Substitutions in a nanobody against a bacterial carrier domain-containing protein

A tyrosine on a strand of the target stands at the heart of this binding site, with an acidic loop to one side and a helix bearing an arginine further along. The target is a carrier domain-containing protein from Pseudomonadota, and the binder is a nanobody. All structures and binding outcomes here come from prediction, and none is measured.

Target sequence: MQYIAERILLFSEKKCSIRKEVRIRIGVPYPVQQDKVEFSVDRYTSGCRVEIEGIDECGFDLYGMDSLQAVNLASNIEPLIERLSGDYDFFWLSGEPYFDEEDEVD

Starting nanobody: QVQLVESGGGLVQAGGSLRLSCAASGSSISDYDMGWYRQAPGKQRELVAVIQINGFKLYADSVEGRSTISSDNAKNTVYLQLSSLKPEDTAVYYCNAKNPFAPPRRTERDYWGQGTQVTVSS

In silico complex, binder last:
């Protein structure tokens, strides 16, 4: 996949001290073709893919009214990381926790 | 581990309106793409509307302009407002919660409700 942005973090499984790299990548935005989707598409409707490498390979597309909105929505990776934090701990490359401890309790 | 319960279906005359509700438990709806699908007798299940985890709303051509999907996180509930109803809208309507990411090698986990019948008479 061609991508326009990337964030590299460390992650570990719960109760595990081994940290590995995870890469979150934002794809090049693309026009949505009506024959490729079940929802109504207008002239500028655009998709943008988010991919994760390192934990298990996974990804999904986010859609917006145009390419700018699609990229903006896809680049907001905080909900994605917060969702994954149920199974993993995340850290900056410096080693500091990605979330403050108070935020993770919640 | 999401349980979904639909309500609000029923019999309505053409041109009328209905509001369907999907009450979720076990997890917050904010963690999923929440959607409404429908299946008429003898047809495949088809998309009606989705609200993505980012808030962006997607509608099938068949209901665009006549439907609104919305959510209330405090009540952990997703709604589908249908208006200008037509006999071809007659179907069982299902609520769906979809994991917005899945590895290519893992089964994607979707949660479905039991469905609520909508019948539109002429």
């Amino acid at each position: 996949m061609q991508y326009i942005a990337e964030r590299i973090l460390l992650f570990s499984e719960k109760k595990c001290s081994i940290r590995k790299e995870v890469r979150i990548r934002i794809g090049v935005p693309y026009p949505v073709q009506q024959d490729k989707v079940e929802f109504s598409v207008d002239r500028y409707t655009s998709g943008c893919r988010v991919e994760i490498e390192g934990i298990d390979e996974c990804g999904f597309d986010l859609y917006g009214m145009d390419s700018l909105q699609a990229v903006n929505l896809a680049s907001n990776i905080e909900p994605l990381i917060e969702r994954l934090s149920g199974d993993y701990d995340f850290f900056w490359l410096s080693g500091e926790p990605y979330f403050d401890e108070e935020d993770e309790v919640d | 581990q999401v349980q979904l319960v639909e309500s609000g279906g029923g019999l309505v005359q053409a041109g009328g309106s209905l509001r369907l509700s999907c009450a979720a438990s076990g997890s917050s709806i904010s963690d999923y793409d929440m959607g409404w699908y429908r299946q008429a007798p003898g047809k495949q299940r088809e998309l009606v509307a989705v609200i993505q985890i980012n808030g962006f709303k997607l509608y099938a051509d068949s209901v665009e302009g006549r439907s609104t999907i919305s959510s209330d996180n405090a009540k952990n509930t997703v709604y589908l407002q249908l208006s200008s109803l037509k006999p071809e809208d007659t179907a069982v309507y299902y609520c769906n919660a979809k994991n917005p990411f899945a590895p290519p090698r893992r089964t994607e986990r979707d949660y479905w409700g039991q469905g609520t019948q909508v019948t539109v008479s002429s």

Residues are numbered sequentially along each chain, with no antibody numbering scheme. Substitutions are always in the binder, and each variant is made from, and compared with, the running best.

1. The variant is R to G at position 106, in CDR3, where the arginine forms a salt bridge with target D56. The substitution is predicted to be tolerated, with little change either way. Glycine makes no stable contact, so the bridge seems to be worth little, as is common for ion pairs exposed to water. The starting design remains the running best.

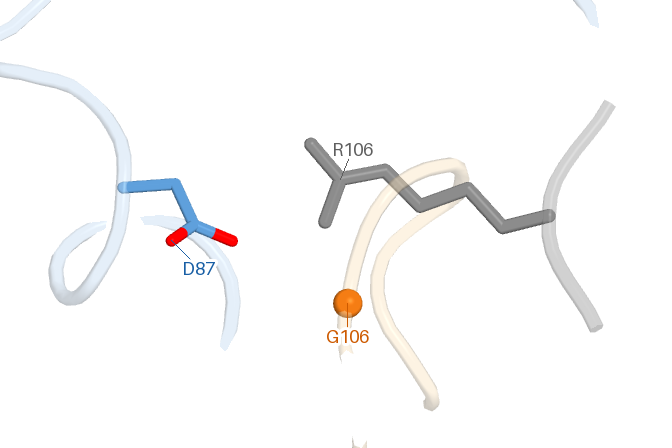
R to G at position 106 near target D87, with the old binder laid onto the new pose, the old side chain gray, the new residue orange and the target blue. Here and below, any dashes link polar atoms that lie close in one sampled model; the text counts only contacts that most of the models share.

2. L to V at position 58 comes with A to L at position 102. Binder L58, in CDR2, lies against target F39 and Y63, while A102, in CDR3, only grazes target C58. The variant is a poorer predicted binder and is dropped. It has no reliable modelled arrangement on the target. Valine may be too short to reach both rings, but either substitution could be responsible.

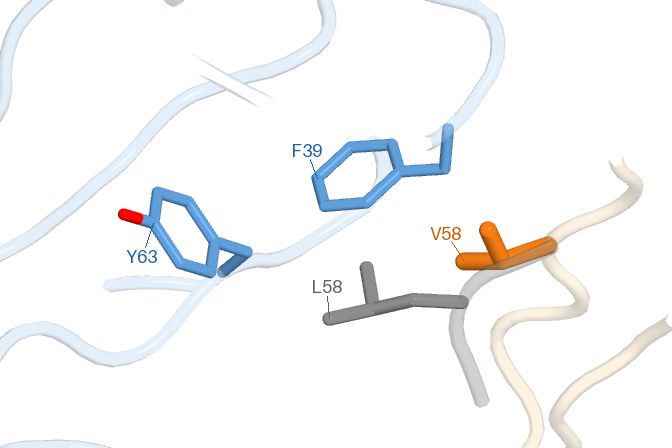
L to V at position 58, with target F39 and Y63.

3. L to I at position 58 alters the same contact with target F39 and Y63, this time alone. The substitution is predicted to be damaging, and leucine stays. Again the complex cannot be placed with confidence. Isoleucine matches leucine in size and hydrophobicity but branches nearer the backbone, which suggests that shape matters against these aromatic rings.

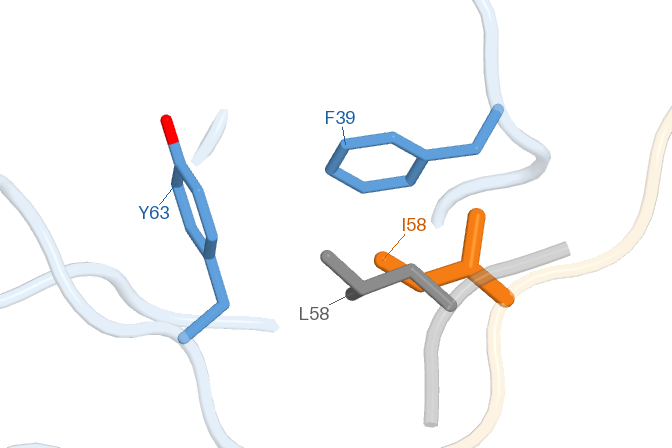
L to I at position 58, with target F39 and Y63.

4. Two CDR3 neighbours change: N to D at position 99 and P to L at position 100. The asparagine only brushes target R83, and the proline hardly reaches target F60. The modelled interaction gets much stronger, and this becomes the running best. D99 forms a salt bridge with R83 and L100 rests on F60, although binder R106 loses its bridge to target D56. An acid facing an arginine and a hydrocarbon covering a ring are both plausible gains, and their shares cannot be separated.

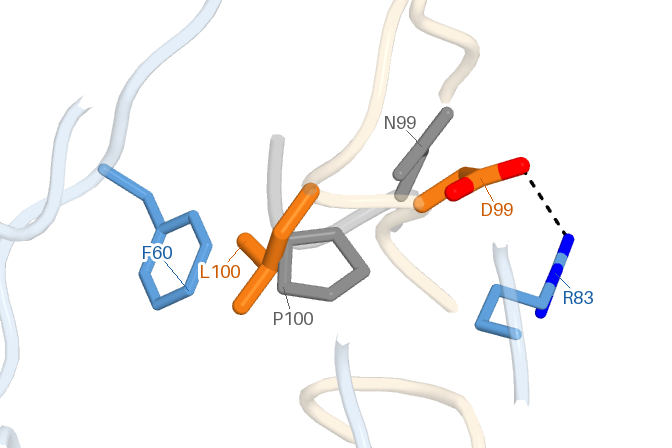
N to D at position 99 and P to L at position 100, with target F60 and R83.

5. N to G at position 54 removes a CDR2 side chain that leans on L73, in a target helix. The substitution is predicted to be advantageous and is carried forward. Glycine scarcely touches L73, and binder F56 loses contact with target Q69, so added contact does not explain the gain. Perhaps a polar amide is awkward against leucine, or glycine lets the loop turn more easily.

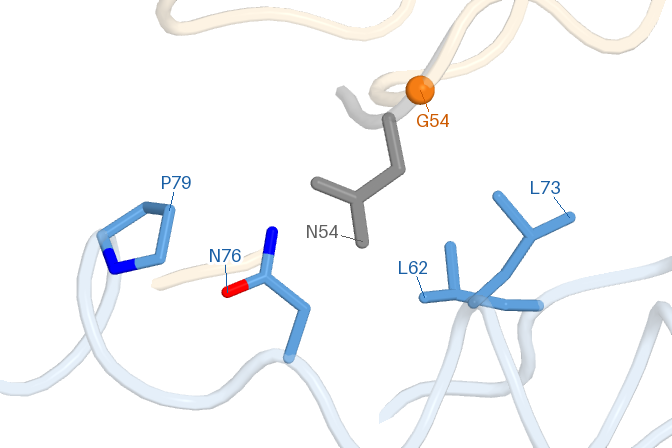
N to G at position 54, with target L62, L73, N76 and P79.

6. D to R at position 31 is paired with L to F at position 100. In the running best, D31 of CDR1 has no consistent target contact, and L100 covers target F60. This is a far poorer predicted binder, and it is discarded. R31 makes a backbone hydrogen bond to target R83 and F100 still meets F60, but binder F101 shifts from target P79 and R83 toward I52, C58 and L84. Positive charge near R83, crowding by the new ring, or both may be the cause.

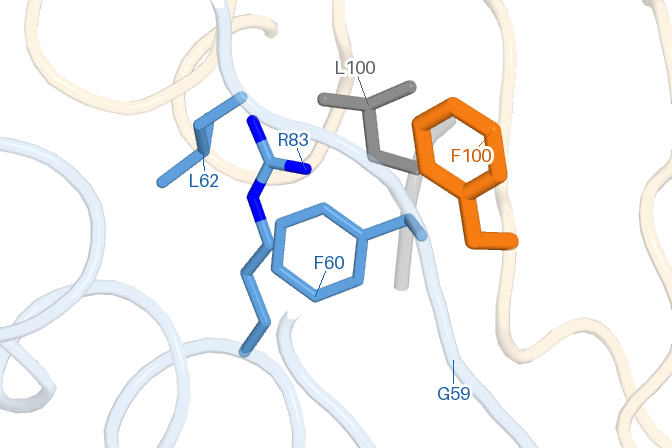
L to F at position 100, with target G59, F60, L62 and R83.

7. In CDR2, L to D at position 58 joins Y to W at position 59. The leucine contacts target F39 and Y63, and the tyrosine's backbone hydrogen-bonds to that of target S40. The pair is predicted to be very damaging and is not kept. No dependable complex emerges. Burying a carboxylate against aromatic rings is probably costly, though the bulkier tryptophan may contribute.

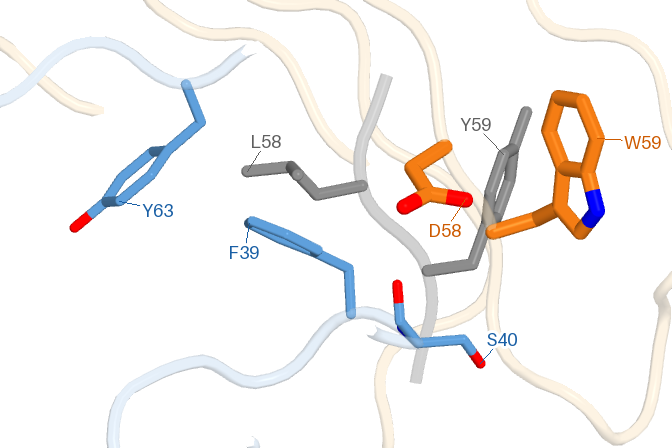
L to D at position 58 and Y to W at position 59, with target F39, S40 and Y63.

8. Next are Q to L at position 52 and F to N at position 56, both in CDR2. Binder Q52 lies against target L62 and Y63 and hydrogen-bonds to the Y63 backbone, while F56 covers target Y63, G64 and M65. The modelled interaction gets much weaker, so the running best stands. The binder's placement becomes uncertain. Leucine cannot supply that hydrogen bond and asparagine lacks a broad nonpolar face, so either loss could matter.

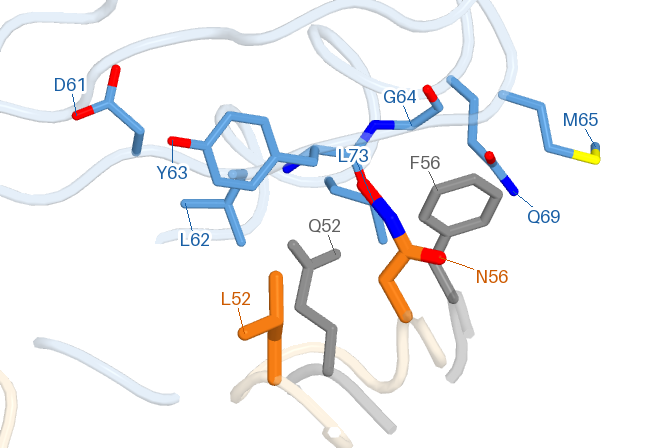
Q to L at position 52 and F to N at position 56, with target L62, Y63, G64 and M65.

9. D to F at position 31 replaces, by itself, the CDR1 aspartate that has no lasting contact with the target. The result is a much poorer predicted binder and is set aside. F31 settles against target R83, and framework L47 loses a backbone hydrogen bond to target E38. A new contact need not be a gain. As may also happen in variant 6, a large residue could crowd R83, or the lost acid could be helping from a distance.

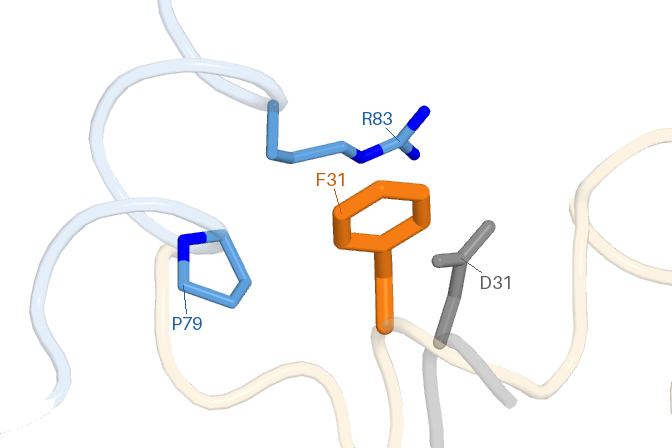
D to F at position 31, with target P79 and R83.

10. G to P at position 54 accompanies L to F at position 58. The glycine just reaches target L73, and the leucine sits on target F39 and Y63. Together they are predicted to be severely damaging, and neither is retained. The model gives no trustworthy binding arrangement. Proline may distort the CDR2 turn and phenylalanine may be too large for its place, but the effects are mixed here.

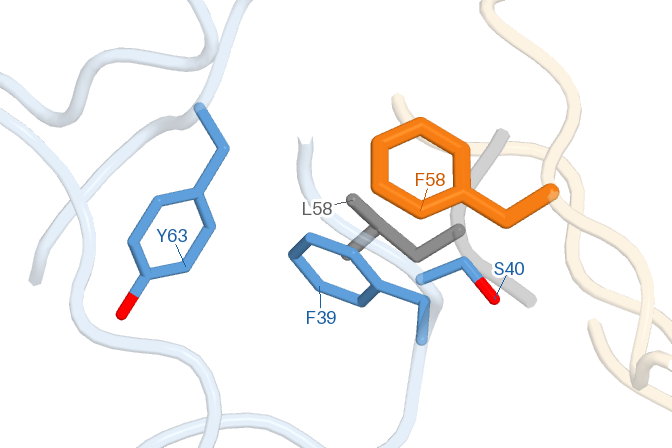
L to F at position 58, with target F39, S40 and Y63.

11. Q to L at position 52 is now combined with G to D at position 54. The glutamine touches target L62 and Y63 and bonds to the Y63 backbone, and the glycine skims target L73. The modelled interaction weakens greatly, and the variant is rejected. Its position on the target is unresolved. Leucine at 52 is shared with variant 8, which hints that the hydrogen bond matters, but an acid beside L73 is also suspect.

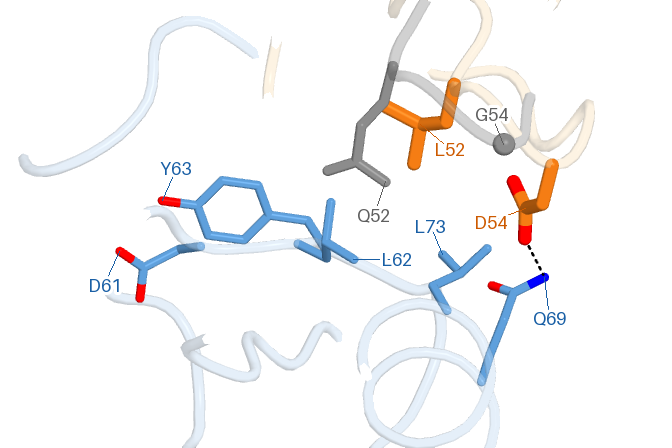
Q to L at position 52 and G to D at position 54, with target L62, Y63 and L73.

12. P to S at position 104 and R to S at position 105 alter CDR3. The proline rests on target C58, and the arginine lightly touches target D56. This is a better predicted binder and takes over as the running best. S104 hydrogen-bonds to the backbone of target E57 through both its own backbone and its side chain. S105 has no stable contact, and binder R106 now lies near the like charge of target R83. Serine has the backbone NH and hydroxyl that proline lacks, a likely source of the gain, though neither substitution is tested alone.

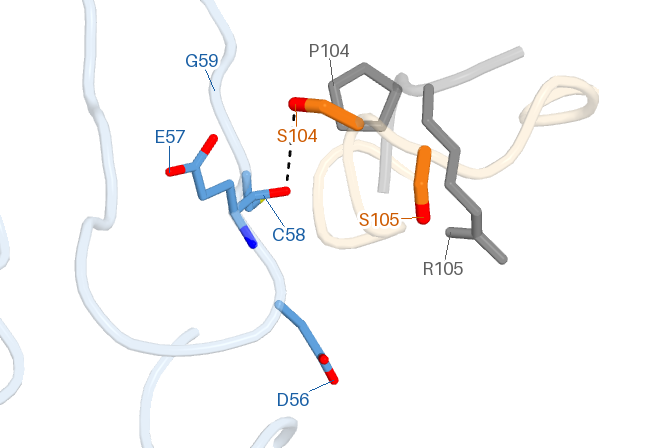
P to S at position 104 and R to S at position 105, with target D56, E57, C58 and G59.

13. L to G at position 58 comes with F to L at position 101. Binder L58 contacts target F39 and Y63, and F101, in CDR3, sits among target F60, P79, L80 and R83. The modelled interaction gets weaker, and the running best is unchanged. G58 barely reaches F39, while L101 meets target L80, R83 and L84. Binder F56 gains F39 but loses M65, and binder Q52 no longer lies against Y63. CDR2 appears to shift around the gap left by leucine, although position 101 could share the cost.

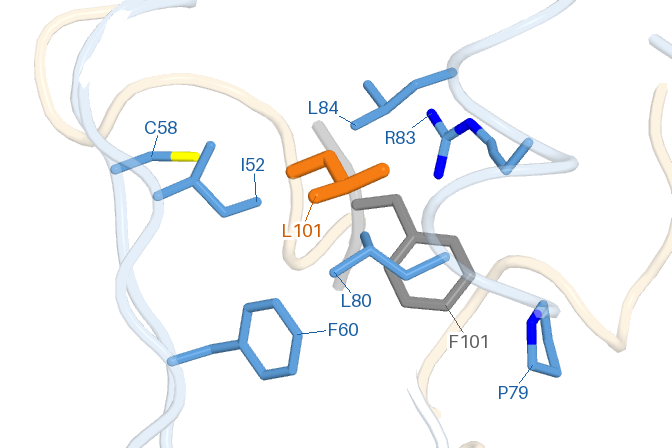
F to L at position 101, with target F60, P79, L80, R83 and L84.

14. F to L at position 101 is paired with E to A at position 108. The phenylalanine touches target F60, P79, L80 and R83, and the CDR3 glutamate has no regular partner. The pair is predicted to be tolerated, without a clear gain, and is not adopted. L101 again lies on target L80, R83 and L84, A108 stays free, and binder D31 contacts R83. This hydrophobic patch seems to accept leucine, which points to position 58 as the problem in variant 13.

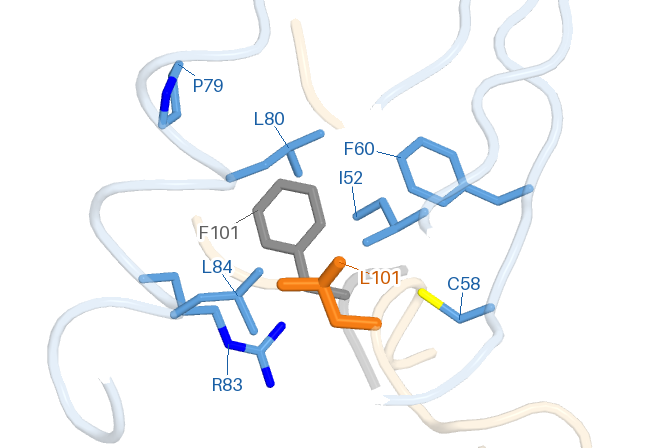
F to L at position 101, with target F60, P79, L80, R83 and L84.

15. L to G at position 58 is joined by P to Q at position 103. The leucine lies on target F39 and Y63, and the CDR3 proline on target D56. The variant is a poorer predicted binder and is left behind. Q103 keeps D56 and adds target L84, but G58 hardly touches F39, and the framework loses contacts with target E38 and S40. The emptied position 58 is the likelier cause, and the glutamine's own effect is unknown.

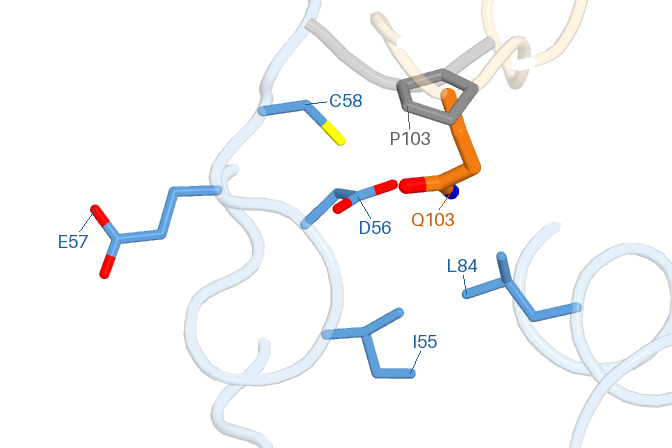
P to Q at position 103, with target D56, E57, C58 and L84.

16. F to L at position 101 goes with S to P at position 105. The ring contacts target F60, P79, L80 and R83, while the serine makes no persistent contact. The modelled interaction is about as strong as before, and the running best stays. L101 touches target R83 and L84, P105 remains off the target, and binder D31 again meets R83. Binder S104 loses its side-chain bond to target E57 but keeps the backbone one, which may be enough.

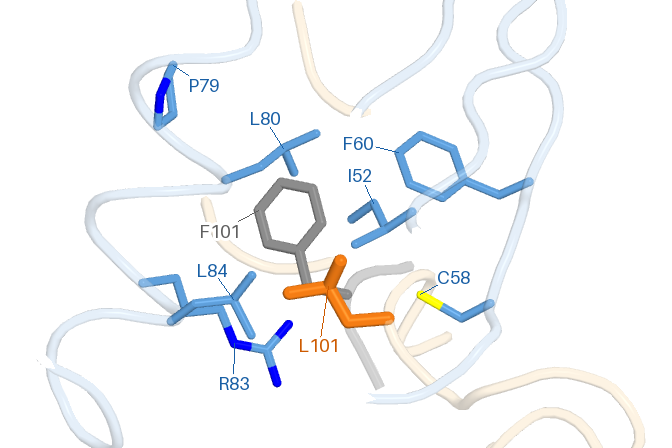
F to L at position 101, with target F60, P79, L80, R83 and L84.

17. L to G at position 58 is combined with A to R at position 102. The leucine contacts target F39 and Y63, and the alanine grazes target C58 and R83. The combination is predicted to be highly damaging and is discarded. CDR2 shifts as before, and R102 brings a positive charge close to R83. The loss exceeds that of variants 13 and 15, so repulsion or crowding probably adds to the cost of removing leucine.

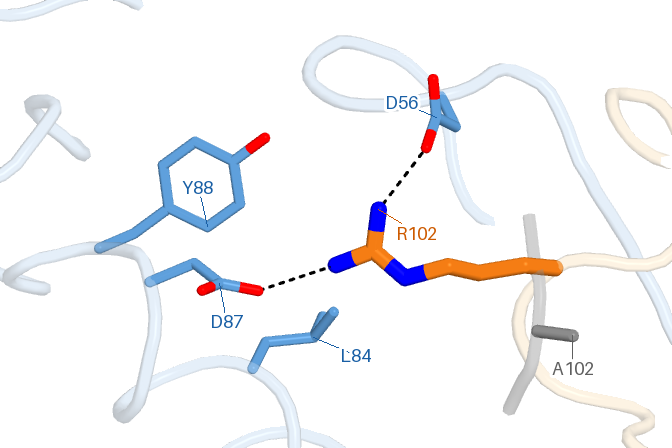
A to R at position 102, with target D56, L84, D87 and Y88.

18. L to G at position 58 is paired with R to Y at position 109. The leucine sits against target F39 and Y63, and the CDR3 arginine just brushes target G59. The modelled interaction weakens, and the variant is not kept. Y109 finds no stable partner and G58 only skims F39. Framework Y37 gains a hydrogen bond to target E38, but binder L47 loses its own, and binder F56 again leaves target M65. The recurring pattern implicates the missing leucine.

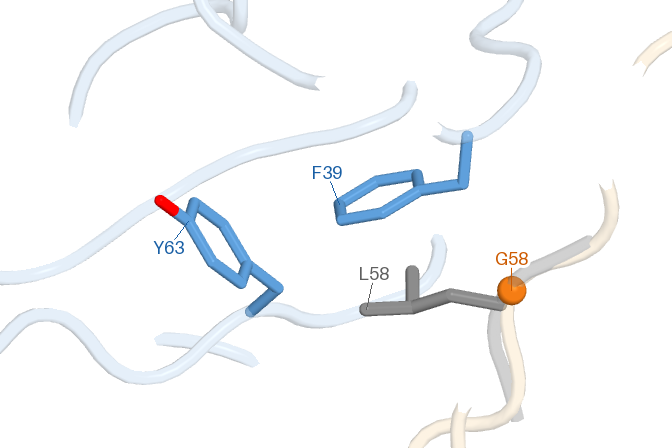
L to G at position 58, with target F39 and Y63.

The best design overall is variant 12, a far better predicted binder than the start, with a confidently modelled interface. It carries G54, D99, L100, S104 and S105.

Final nanobody: QVQLVESGGGLVQAGGSLRLSCAASGSSISDYDMGWYRQAPGKQRELVAVIQIGGFKLYADSVEGRSTISSDNAKNTVYLQLSSLKPEDTAVYYCNAKDLFAPSSRTERDYWGQGTQVTVSS

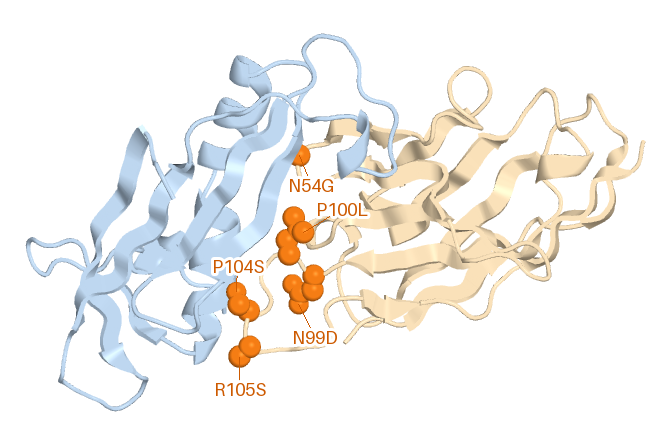
The whole final complex, with the target pale blue, the binder pale orange and the side chains that differ from the start as orange spheres.

Against target F39 and Y63, the predictions favor leucine at binder position 58, where even isoleucine does worse. They favor keeping binder Q52 bonded to the Y63 backbone and F56 over target Y63, G64 and M65, though these are only changed in pairs, and they prefer glycine to asparagine at 54. In the final model, binder L47, Y59, D61 and E64 hold the target's loop from E38 to S40.

In CDR3, the predictions favor an acid at 99 facing target R83 together with leucine at 100 on target F60. Position 101 takes phenylalanine or leucine against the helix, and serine at 104, introduced with serine at 105, bonds to the target's E57 backbone. Positions 105, 106 and 108 appear more forgiving. The things to avoid, by these predictions, are reshaping or removing L58, placing a bulky residue at 31, and probably adding arginine at 31 or 102, close to target R83.